The target was dihydroorotate dehydrogenase (quinone) from Bacilli, possibly a single domain of it.

Target sequence: MLKNYYTGFEGYPEIDFYTYINGEKTGIEMWEGYFDSIMNELSPVDGRWVSLAYYYHLYEGWHDESPWVIPDNKKALEQFETIDIKILDNVTQEVMMKLIKLLKDNLDNEIFIECS

Starting antibody Fv, numbered sequentially along each chain: VH: DVQLQESGPSLVKPSQTLSLTCSVTGDSLENEMWSWIRKFPGNRLEYMGFVINDAYIGYNPSLKSRISITRDTSKNQYYLDLNSVTTEDTATYYCANGVPDYWGQGTLVTVSA VL: DIVLTQSPATLSVTPGNSVSLSCRASQSVDEFLHWYQQKSHESPRLLIKYATILESGIPSRFSGSGSGTDFTLSINSVETEDFGMYFCQQSDDEPRTFGGGTKLEIK

Folding the sequences together gives this model.
């Protein structure tokens, strides 16, 4: 079951993060704008994008080649944990906390990103 | 800084509709969660429901047949309508934003014959 | 609905001492548990967000811990302004629910 942060945005870009538990999708669906707000708070490390931020900013297939798999869940988690949650809007904070939980619970499992 | 202010009647008769307005200043209603919460005598809090944009509205199932939450972005206001009230609906009603992070001042509504 | 059980119902404390307030959830709410203070004739005030994150402007003597089903609000060296009601609230599942509250009062 996906936690819903997309209803009310029909016609706008959606991004989903999920894994499979007993053959059922588990994760988060959201308006891509919430995710963009989170990613805008990340900075390059030593002048370059790393981990999930590298793919978000530089991967040409981010939208068109989905679903694809987060390459390193632990690194992505560490990256989100650098963000000061207090600077985000309230729904965006909740979305980020759900993403962090999904990553923490699935460090050894594949997490898919699907853009639509 | 977000500020919320409830307005509406303080006394409503049984079987009528309770209608409240939340006026919001310091932020837009867009893309955020705006809710109604009530506190009964005896310190019990109940999350009544929320709205995000006009199409995503979540009601507490215990109120689902009686509650309506709507908004008017041109006035930066959102509204509670609670139909067919009884004396058990007597409570202090709060509008709120976030988890909630911000709460209105609260308005006591008494349902009495 | 997720039930949040707060204990004790009333906690009497001498100012300067430290206290812990408990909130237990009927099922896991992960980190989606928040703490509020409500003084007489005031609206609730957010203290702790997502179990452990201190809200801006809240004194550092307040802290939160726990995850899943067992949560604690701690107040180190209680001050006279801290007396009042404390509520936990979960935002993991709909409908969102509140605990029954703990009254913190002067001993």
């Amino acid at each position: 079951m996906l936690k819903n942060y997309y209803t009310g945005f029909e016609g706008y870009p959606e991004i989903d993060f999920y894994t499979y538990i007993n053959g059922e999708k588990t994760g988060i669906e959201m308006w891509e704008g919430y995710f963009d707000s989170i990613m805008n708070e990340l900075s390059p490390v030593d002048g370059r994008w790393v981990s999930l931020a590298y793919y978000y900013h530089l991967y040409e297939g981010w939208h068109d080649e989905s679903p694809w798999v987060i390459p390193d869940n632990k690194k992505a988690l560490e990256q989100f944990e650098t963000i000061d949650i207090k600077i985000l809007d309230n729904v965006t904070q909740e979305v980020m906390m759900k993403l962090i939980k999904l990553l923490k619970d699935n460090l050894d499992n594949e997490i898919f990103i699907e853009c639509s | 800084d977000v500020q919320l202010q409830e307005s509406g009647p303080s006394l409503v008769k049984p079987s009528q509709t309770l209608s409240l307005t939340c006026s919001v200043t310091g932020d837009s209603l867009e893309n955020e969660m705006w809710s109604w919460i009530r506190k009964f005598p005896g310190n019990r809090l109940e999350y009544m429901g929320f709205v995000i944009n006009d199409a995503y509205i979540g009601y507490n199932p215990s109120l689902k047949s009686r509650i309506s939450i709507t908004r008017d972005t041109s006035k930066n206001q959102y509204y509670l309508d609670l139909n067919s009230v009884t004396t058990e609906d007597t409570a202090t009603y709060y509008c709120a934003n976030g988890v909630p992070d911000y709460w209105g001042q609260g308005t006591l509504v008494t349902v009495s014959a | 609905d997720i039930v949040l059980t707060q204990s004790p119902a009333t906690l009497s404390v001498t100012p300067g001492n430290s206290v812990s307030l408990s909130c237990r959830a009927s099922q896991s709410v992960d980190e989606f548990l928040h703490w509020y203070q409500q003084k007489s004739h005031e609206s609730p005030r957010l203290l702790i967000k997502y179990a452990t994150i201190l809200e801006s402007g809240i004194p550092s003597r307040f802290s939160g811990s726990g995850s899943g089903t067992d949560f604690t609000l701690s107040i180190n060296s209680v001050e006279t302004e801290d007396f009042g009601m404390y509520f936990c609230q979960q935002s993991d599942d709909e409908p969102r629910t509140f605990g029954g509250g703990t009254k913190l009062e002067i001993k």

None of these antibodies was made or assayed; all structures and binding effects are predictions.

The first step combined VH Asn31→Leu/Ile52→Val/Gly98→His. Asn31 lay against target Phe9 and Trp31, with a backbone hydrogen bond to Tyr34. Ile52 grazed target Tyr34 and Val91, and Gly98 grazed Asn90. The design ranked better and became the running best. Leu31 kept both aromatic neighbours without the hydrogen bond, Val52 reached target Phe9, and His98 met Val91, as did VH Met33. Better nonpolar packing probably helped, though no single mutation could be credited.

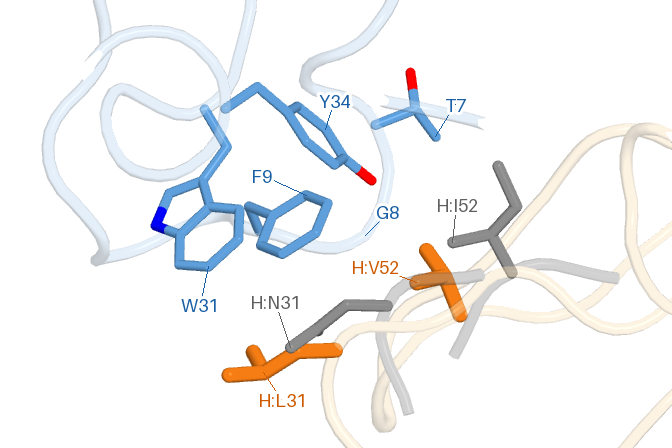
VH Asn31→Leu/Ile52→Val near target Phe9, Trp31 and Tyr34, with old side chains gray, new ones orange and target residues blue. These views use one predicted model apiece and draw its polar contacts as dashes; the text goes by what most predictions agree on, which may be fewer bonds.

Next came VH Ala55→Tyr/VL Asp92→Tyr. Ala55 brushed target Gly8, while Asp92 had a salt bridge to target Lys3 and backbone hydrogen bonds to Lys3 and Lys98. Binding was predicted to weaken, and the pair was dropped. Tyr55 only skimmed target Glu10, and Tyr92 rested against Lys3, giving up a charge pair that likely mattered.

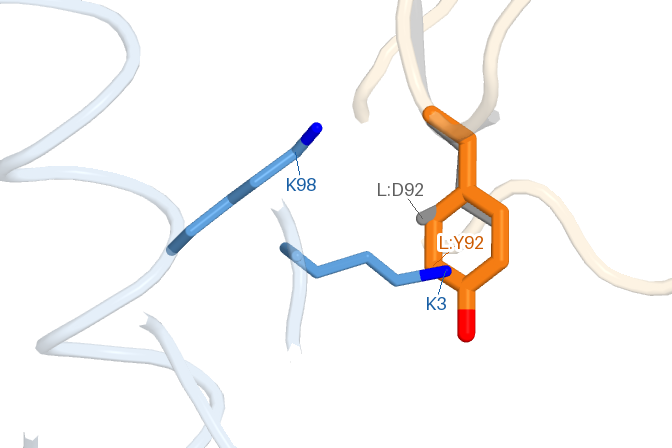
VL Asp92→Tyr with target Lys3 and Lys98.

In VH Asn97→His/VL Ile53→Glu, both original residues made light contact, Asn97 with target Asn90 and Ile53 with Ile85 and Lys86. This design ranked far worse and was discarded. His97 gained nothing, Glu53 found no lasting partner, and VL Lys49 and Tyr50 lost hydrogen bonds to the target. Either mutation could have unsettled these neighbours.

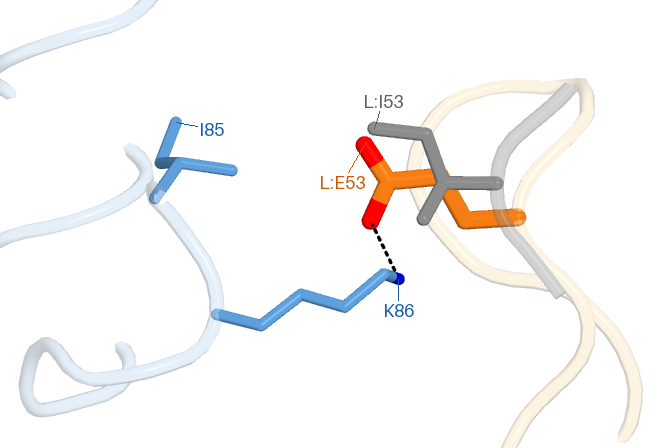
VL Ile53→Glu with target Ile85 and Lys86.

VL Phe32→Met replaced a ring lying against target Met97 and Lys98. It was predicted to impair binding, so Phe32 stayed. Methionine touched the same residues, but a flexible chain may have covered them less well than a flat ring.

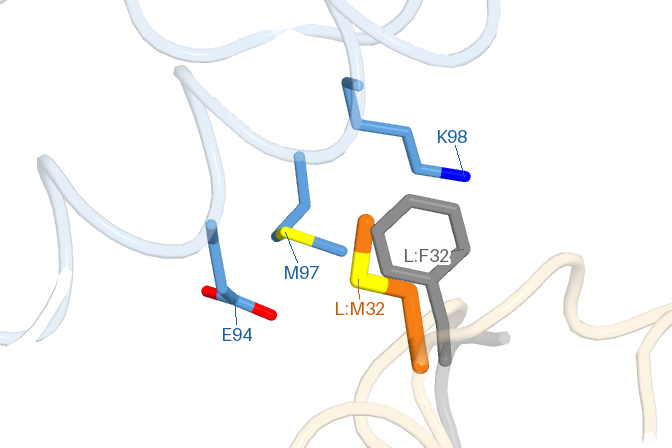
VL Phe32→Met with target Met97 and Lys98.

VL Tyr50→Trp changed a residue that touched target Ile85, Gln93, Glu94 and Met97 and hydrogen-bonded to the Glu94 backbone. The variant ranked worse and was set aside. Tryptophan bonded to Gln93 instead and lost Ile85, suggesting that the larger ring fitted this helical surface poorly.

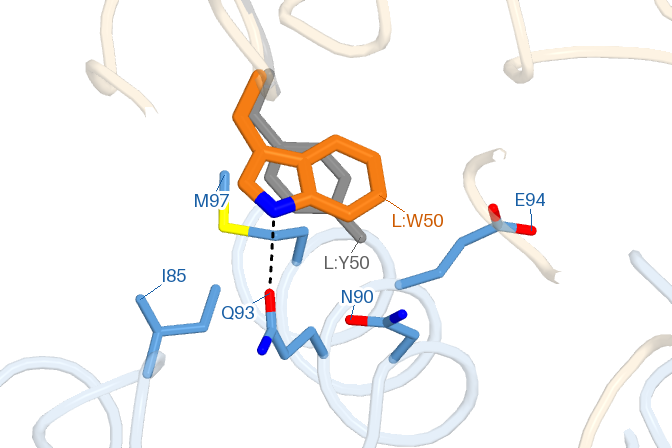
VL Tyr50→Trp with target Ile85, Gln93, Glu94 and Met97.

The following step was VH Ala55→Val/Tyr56→Ser, in CDR-H2. Ala55 just reached target Gly8, and Tyr56 had no persistent contact. Predicted to bind more tightly, this became the running best. Val55 settled against target Thr7 and Gly8, while Ser56 made no stable contact. The added packing on this loop was a plausible cause, though removing the tyrosine may also have contributed.

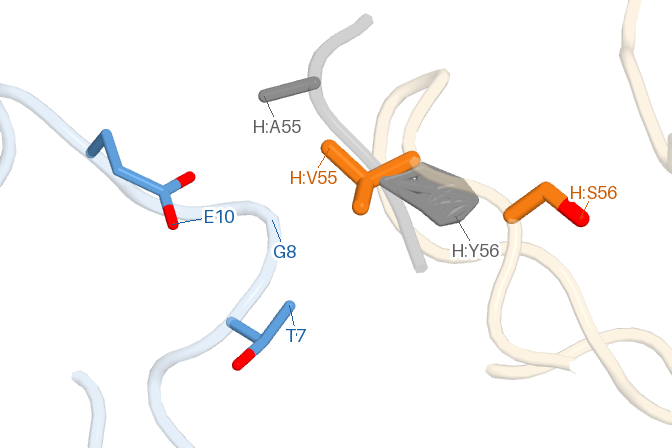
VH Ala55→Val/Tyr56→Ser with target Thr7, Gly8 and Glu10.

VH Asn53→Trp/VL Tyr50→Arg removed Asn53's hydrogen bond to the target Gly8 backbone along with the tyrosine that spanned target Ile85, Glu94 and Met97. The pair was predicted to impair binding severely and was not kept. Trp53 reached target Tyr12 and Trp31, but Arg50 retained only Met97. The new aromatic contacts apparently could not offset two lost hydrogen bonds and the reduced packing.

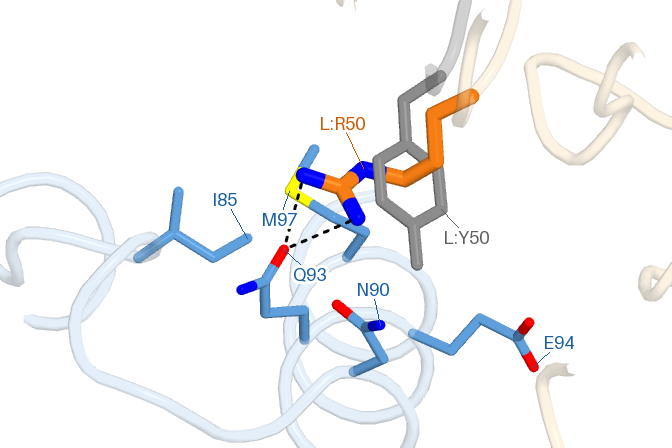
VL Tyr50→Arg with target Ile85, Glu94 and Met97.

VL Ser56→Met altered a CDR-L2 position with no regular target partner. The ranking hardly moved, and serine was retained. Methionine found no partner either, so the position probably lay outside the interface.

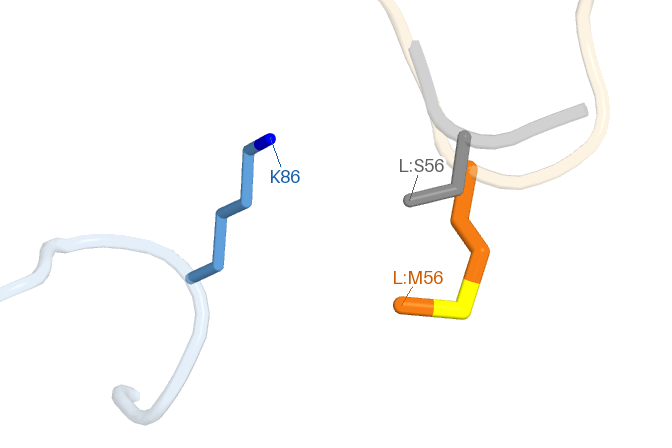
VL Ser56→Met with target Lys86.

VH Val55→Glu put a charge on the residue adjoining target Thr7 and Gly8. Predicted binding was about the same, and Val55 remained. Glutamate preserved both contacts, which may have been enough to tolerate the like charge of target Glu10 nearby.

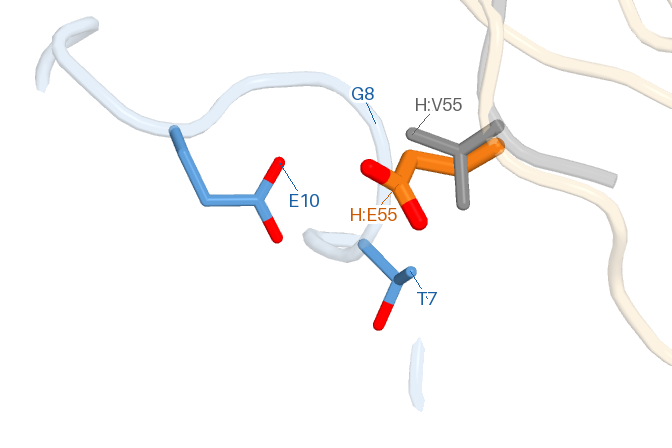
VH Val55→Glu with target Thr7, Gly8 and Glu10.

VH Glu32→Lys reversed the charge of a residue that by then only brushed target Val91. It was predicted to improve binding and joined the running best. Lysine made no lasting contact itself, but VH Val99 gained a backbone hydrogen bond to target Asn90. Glu32 had been close to target Asp89 in the starting design, so relief of charge repulsion was a possible explanation.

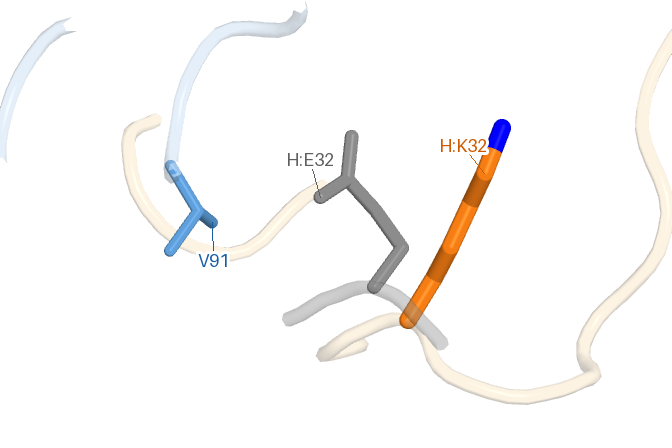
VH Glu32→Lys with target Val91.

VH Val99→Phe enlarged the CDR-H3 residue that lay against target Asn90 and made that backbone bond. The design ranked about level and was not adopted. Phenylalanine kept the packing but lost the bond, and its extra bulk seemed to bring no net benefit.

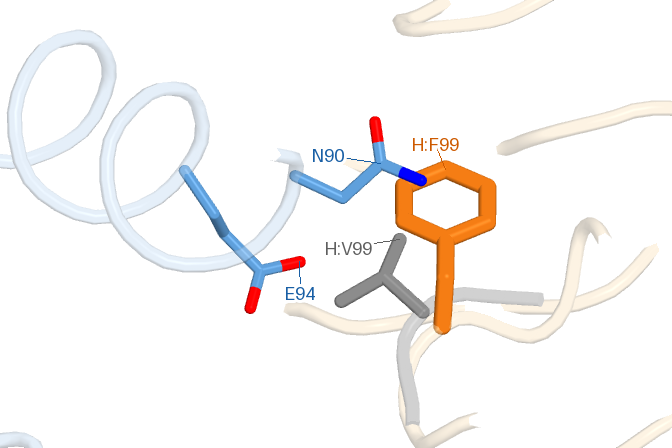
VH Val99→Phe with target Asn90 and Glu94.

Another step joined VH Val52→Leu/VH Asn97→Ile/VL Phe32→Tyr. Val52 touched target Gly8 and Phe9, Asn97 grazed Asn90, and Phe32 covered Met97 and Lys98. The result ranked far worse and was abandoned. The complex could not be modelled reliably, leaving no contacts to explain why.

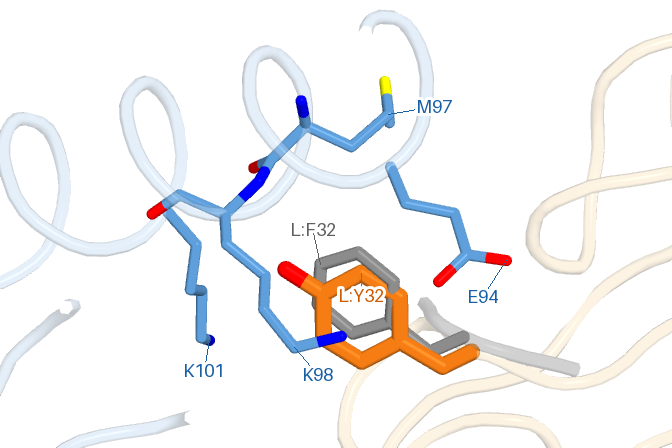
VL Phe32→Tyr with target Met97 and Lys98.

VL Tyr50→Glu placed an acid where the ring met target Ile85, Gln93, Glu94 and Met97. It was predicted to bind more weakly, so tyrosine stayed. Glutamate made only faint contact with Glu94 and Met97, and VL Ser91 lost its hydrogen bond to Glu94. Lost packing, perhaps with repulsion from Glu94, was the likely cost.

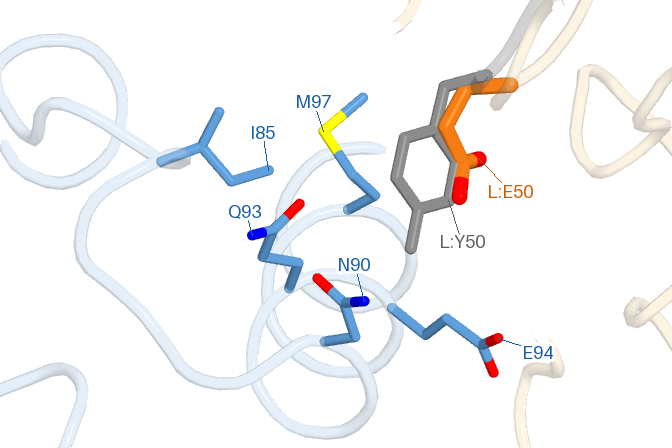
VL Tyr50→Glu with target Ile85, Gln93, Glu94 and Met97.

VH Leu31→Val/VH Asn97→Leu/VL His34→Lys came next. Leu31 nestled among target Phe9, Tyr12 and Trp31, whereas Asn97 and His34 lightly touched Asn90 and Glu94, respectively. Much weaker binding was predicted, and all three were dropped. Val31 met only target Tyr34, Leu97 still grazed Asn90, and Lys34 had no stable partner. The pose shifted, and VL Lys49 and Tyr50 lost hydrogen bonds. Leaving the aromatic cluster may have hurt, but that effect was not isolated.

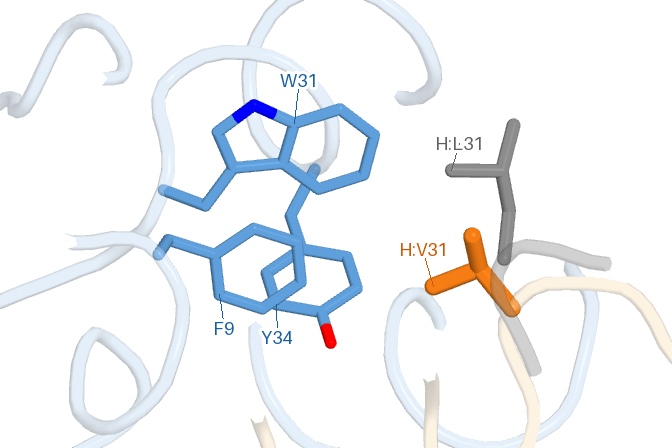
VH Leu31→Val with target Phe9, Trp31 and Tyr34, the old binder overlaid on the new pose.

VL Phe32→Tyr/Asp93→Tyr changed the ring over target Met97 and Lys98 and an acid at the edge of target Met1 and Lys3. It ranked far worse and was not carried forward. Tyr32 kept its packing and added hydrogen bonds to the target backbone, while Tyr93 skimmed Lys3. VL Asp92 traded its backbone bond to Lys98 for a salt bridge. These contacts did not explain so large a drop.

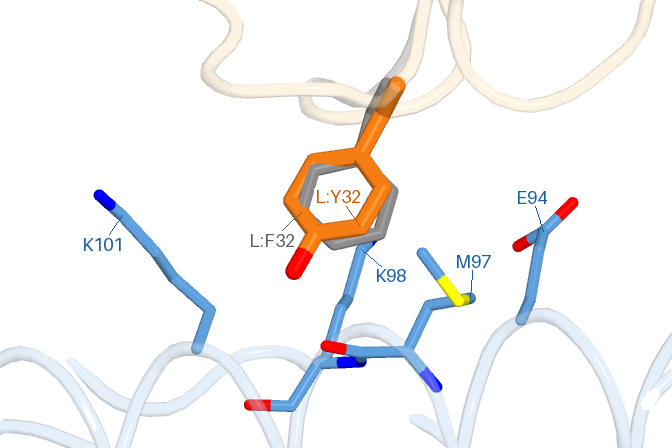
VL Phe32→Tyr with target Met97 and Lys98.

VL Tyr50→Phe/Ser91→Asn removed the tyrosine hydroxyl near the target Glu94 backbone and replaced a serine hydrogen-bonded to Glu94 and, through backbone, to Lys98. Predicted binding was essentially unchanged, and the running best stood. Phe50 lost its hydrogen bond but kept all its packing, and Asn91 preserved the serine's bonds. The ring thus seemed more important than the hydroxyl, unless Asn91 compensated by packing against Glu94.

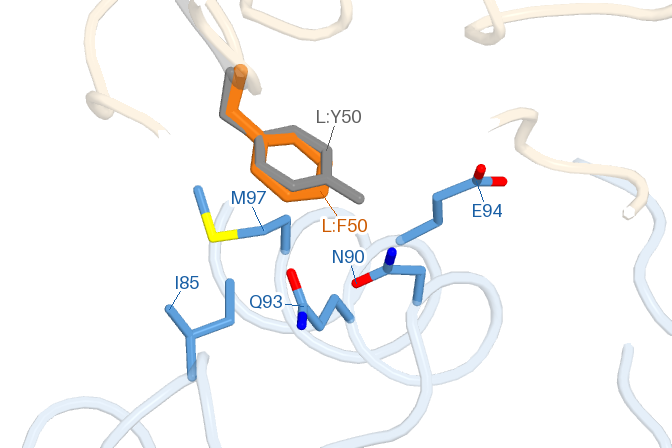
VL Tyr50→Phe with target Ile85, Gln93, Glu94 and Met97.

In VL Asp30→Gln/Phe32→Ile, the aspartate had formed a salt bridge with target Lys101, and the ring had covered Met97 and Lys98. The pair was predicted to impair binding and was rejected. Both new residues touched the same partners, but the salt bridge and the ring were gone. Either loss could have outweighed the polar contacts gained by VH His98 and VL Asp93.

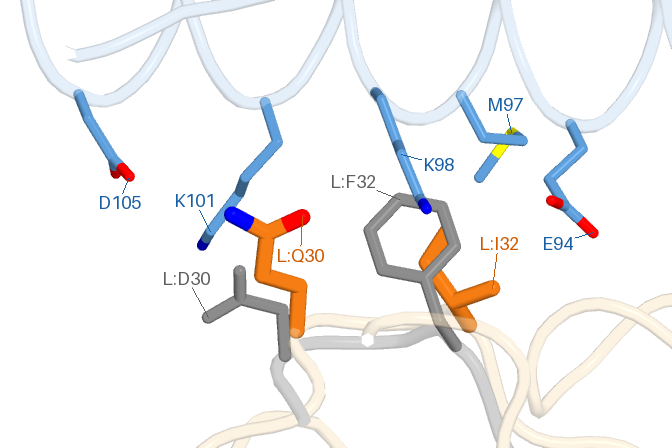
VL Asp30→Gln/Phe32→Ile with target Met97, Lys98 and Lys101.

VH Asn97→Thr altered a residue in marginal contact with target Asn90. It ranked about the same, and asparagine was kept. Threonine was equally peripheral, suggesting that a small polar residue sufficed. Histidine, isoleucine and leucine had appeared here only in combinations, so their own effects remained unknown.

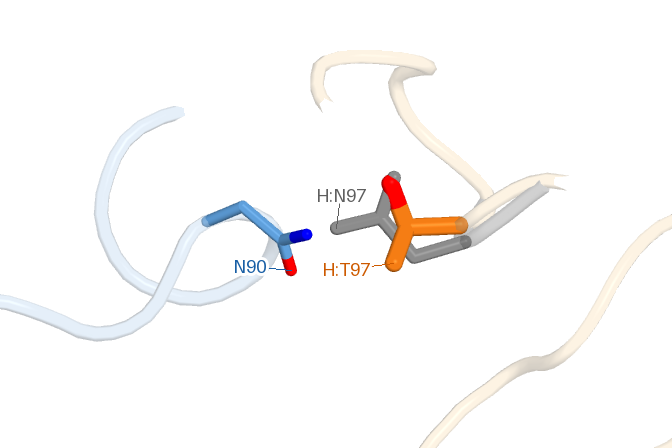
VH Asn97→Thr with target Asn90.

The best design overall carried VH Asn31→Leu/Glu32→Lys/Ile52→Val/Ala55→Val/Tyr56→Ser/Gly98→His, with VL unchanged. It ranked far better than the start, and its interface was modelled with confidence.

Final sequence: VH: DVQLQESGPSLVKPSQTLSLTCSVTGDSLELKMWSWIRKFPGNRLEYMGFVVNDVSIGYNPSLKSRISITRDTSKNQYYLDLNSVTTEDTATYYCANHVPDYWGQGTLVTVSA VL: DIVLTQSPATLSVTPGNSVSLSCRASQSVDEFLHWYQQKSHESPRLLIKYATILESGIPSRFSGSGSGTDFTLSINSVETEDFGMYFCQQSDDEPRTFGGGTKLEIK

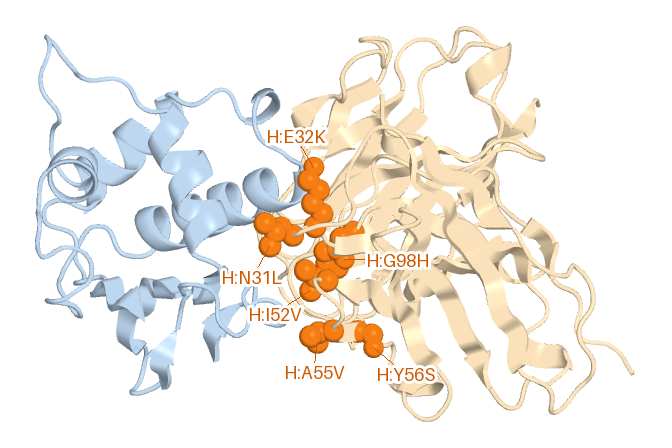
The final complex, with the target pale blue, the binder pale orange and side chains that differ from the start as orange spheres.

The predictions favored a binder that gripped two regions of the target. At the Thr7–Phe9 loop and the adjacent Tyr12 and Trp31, they favored aliphatic packing from VH Leu31, Val52, Val55 and Ile57, with VH Asn53 bonding to the Gly8 backbone. Along the helical surface from Ile85 to Lys101, they favored six-membered aromatic rings: tyrosine or possibly phenylalanine at VL 50, and phenylalanine at VL 32. VH Met33, His98 and Val99 covered target Asn90 and Val91. Complementary charges completed the preferred interface, pairing VL Asp30 with target Lys101, VL Asp92 with Lys3, and VL Arg96 with Glu94.

The clearest things to avoid, by these predictions, were glutamate at VH 32, where lysine did better, tryptophan or glutamate at VL 50, and methionine at VL 32. Designs that gave up the VL Asp30 or Asp92 salt bridge, shortened VH Leu31, or put tyrosine at VL 32 also ranked worse, though always with other mutations present.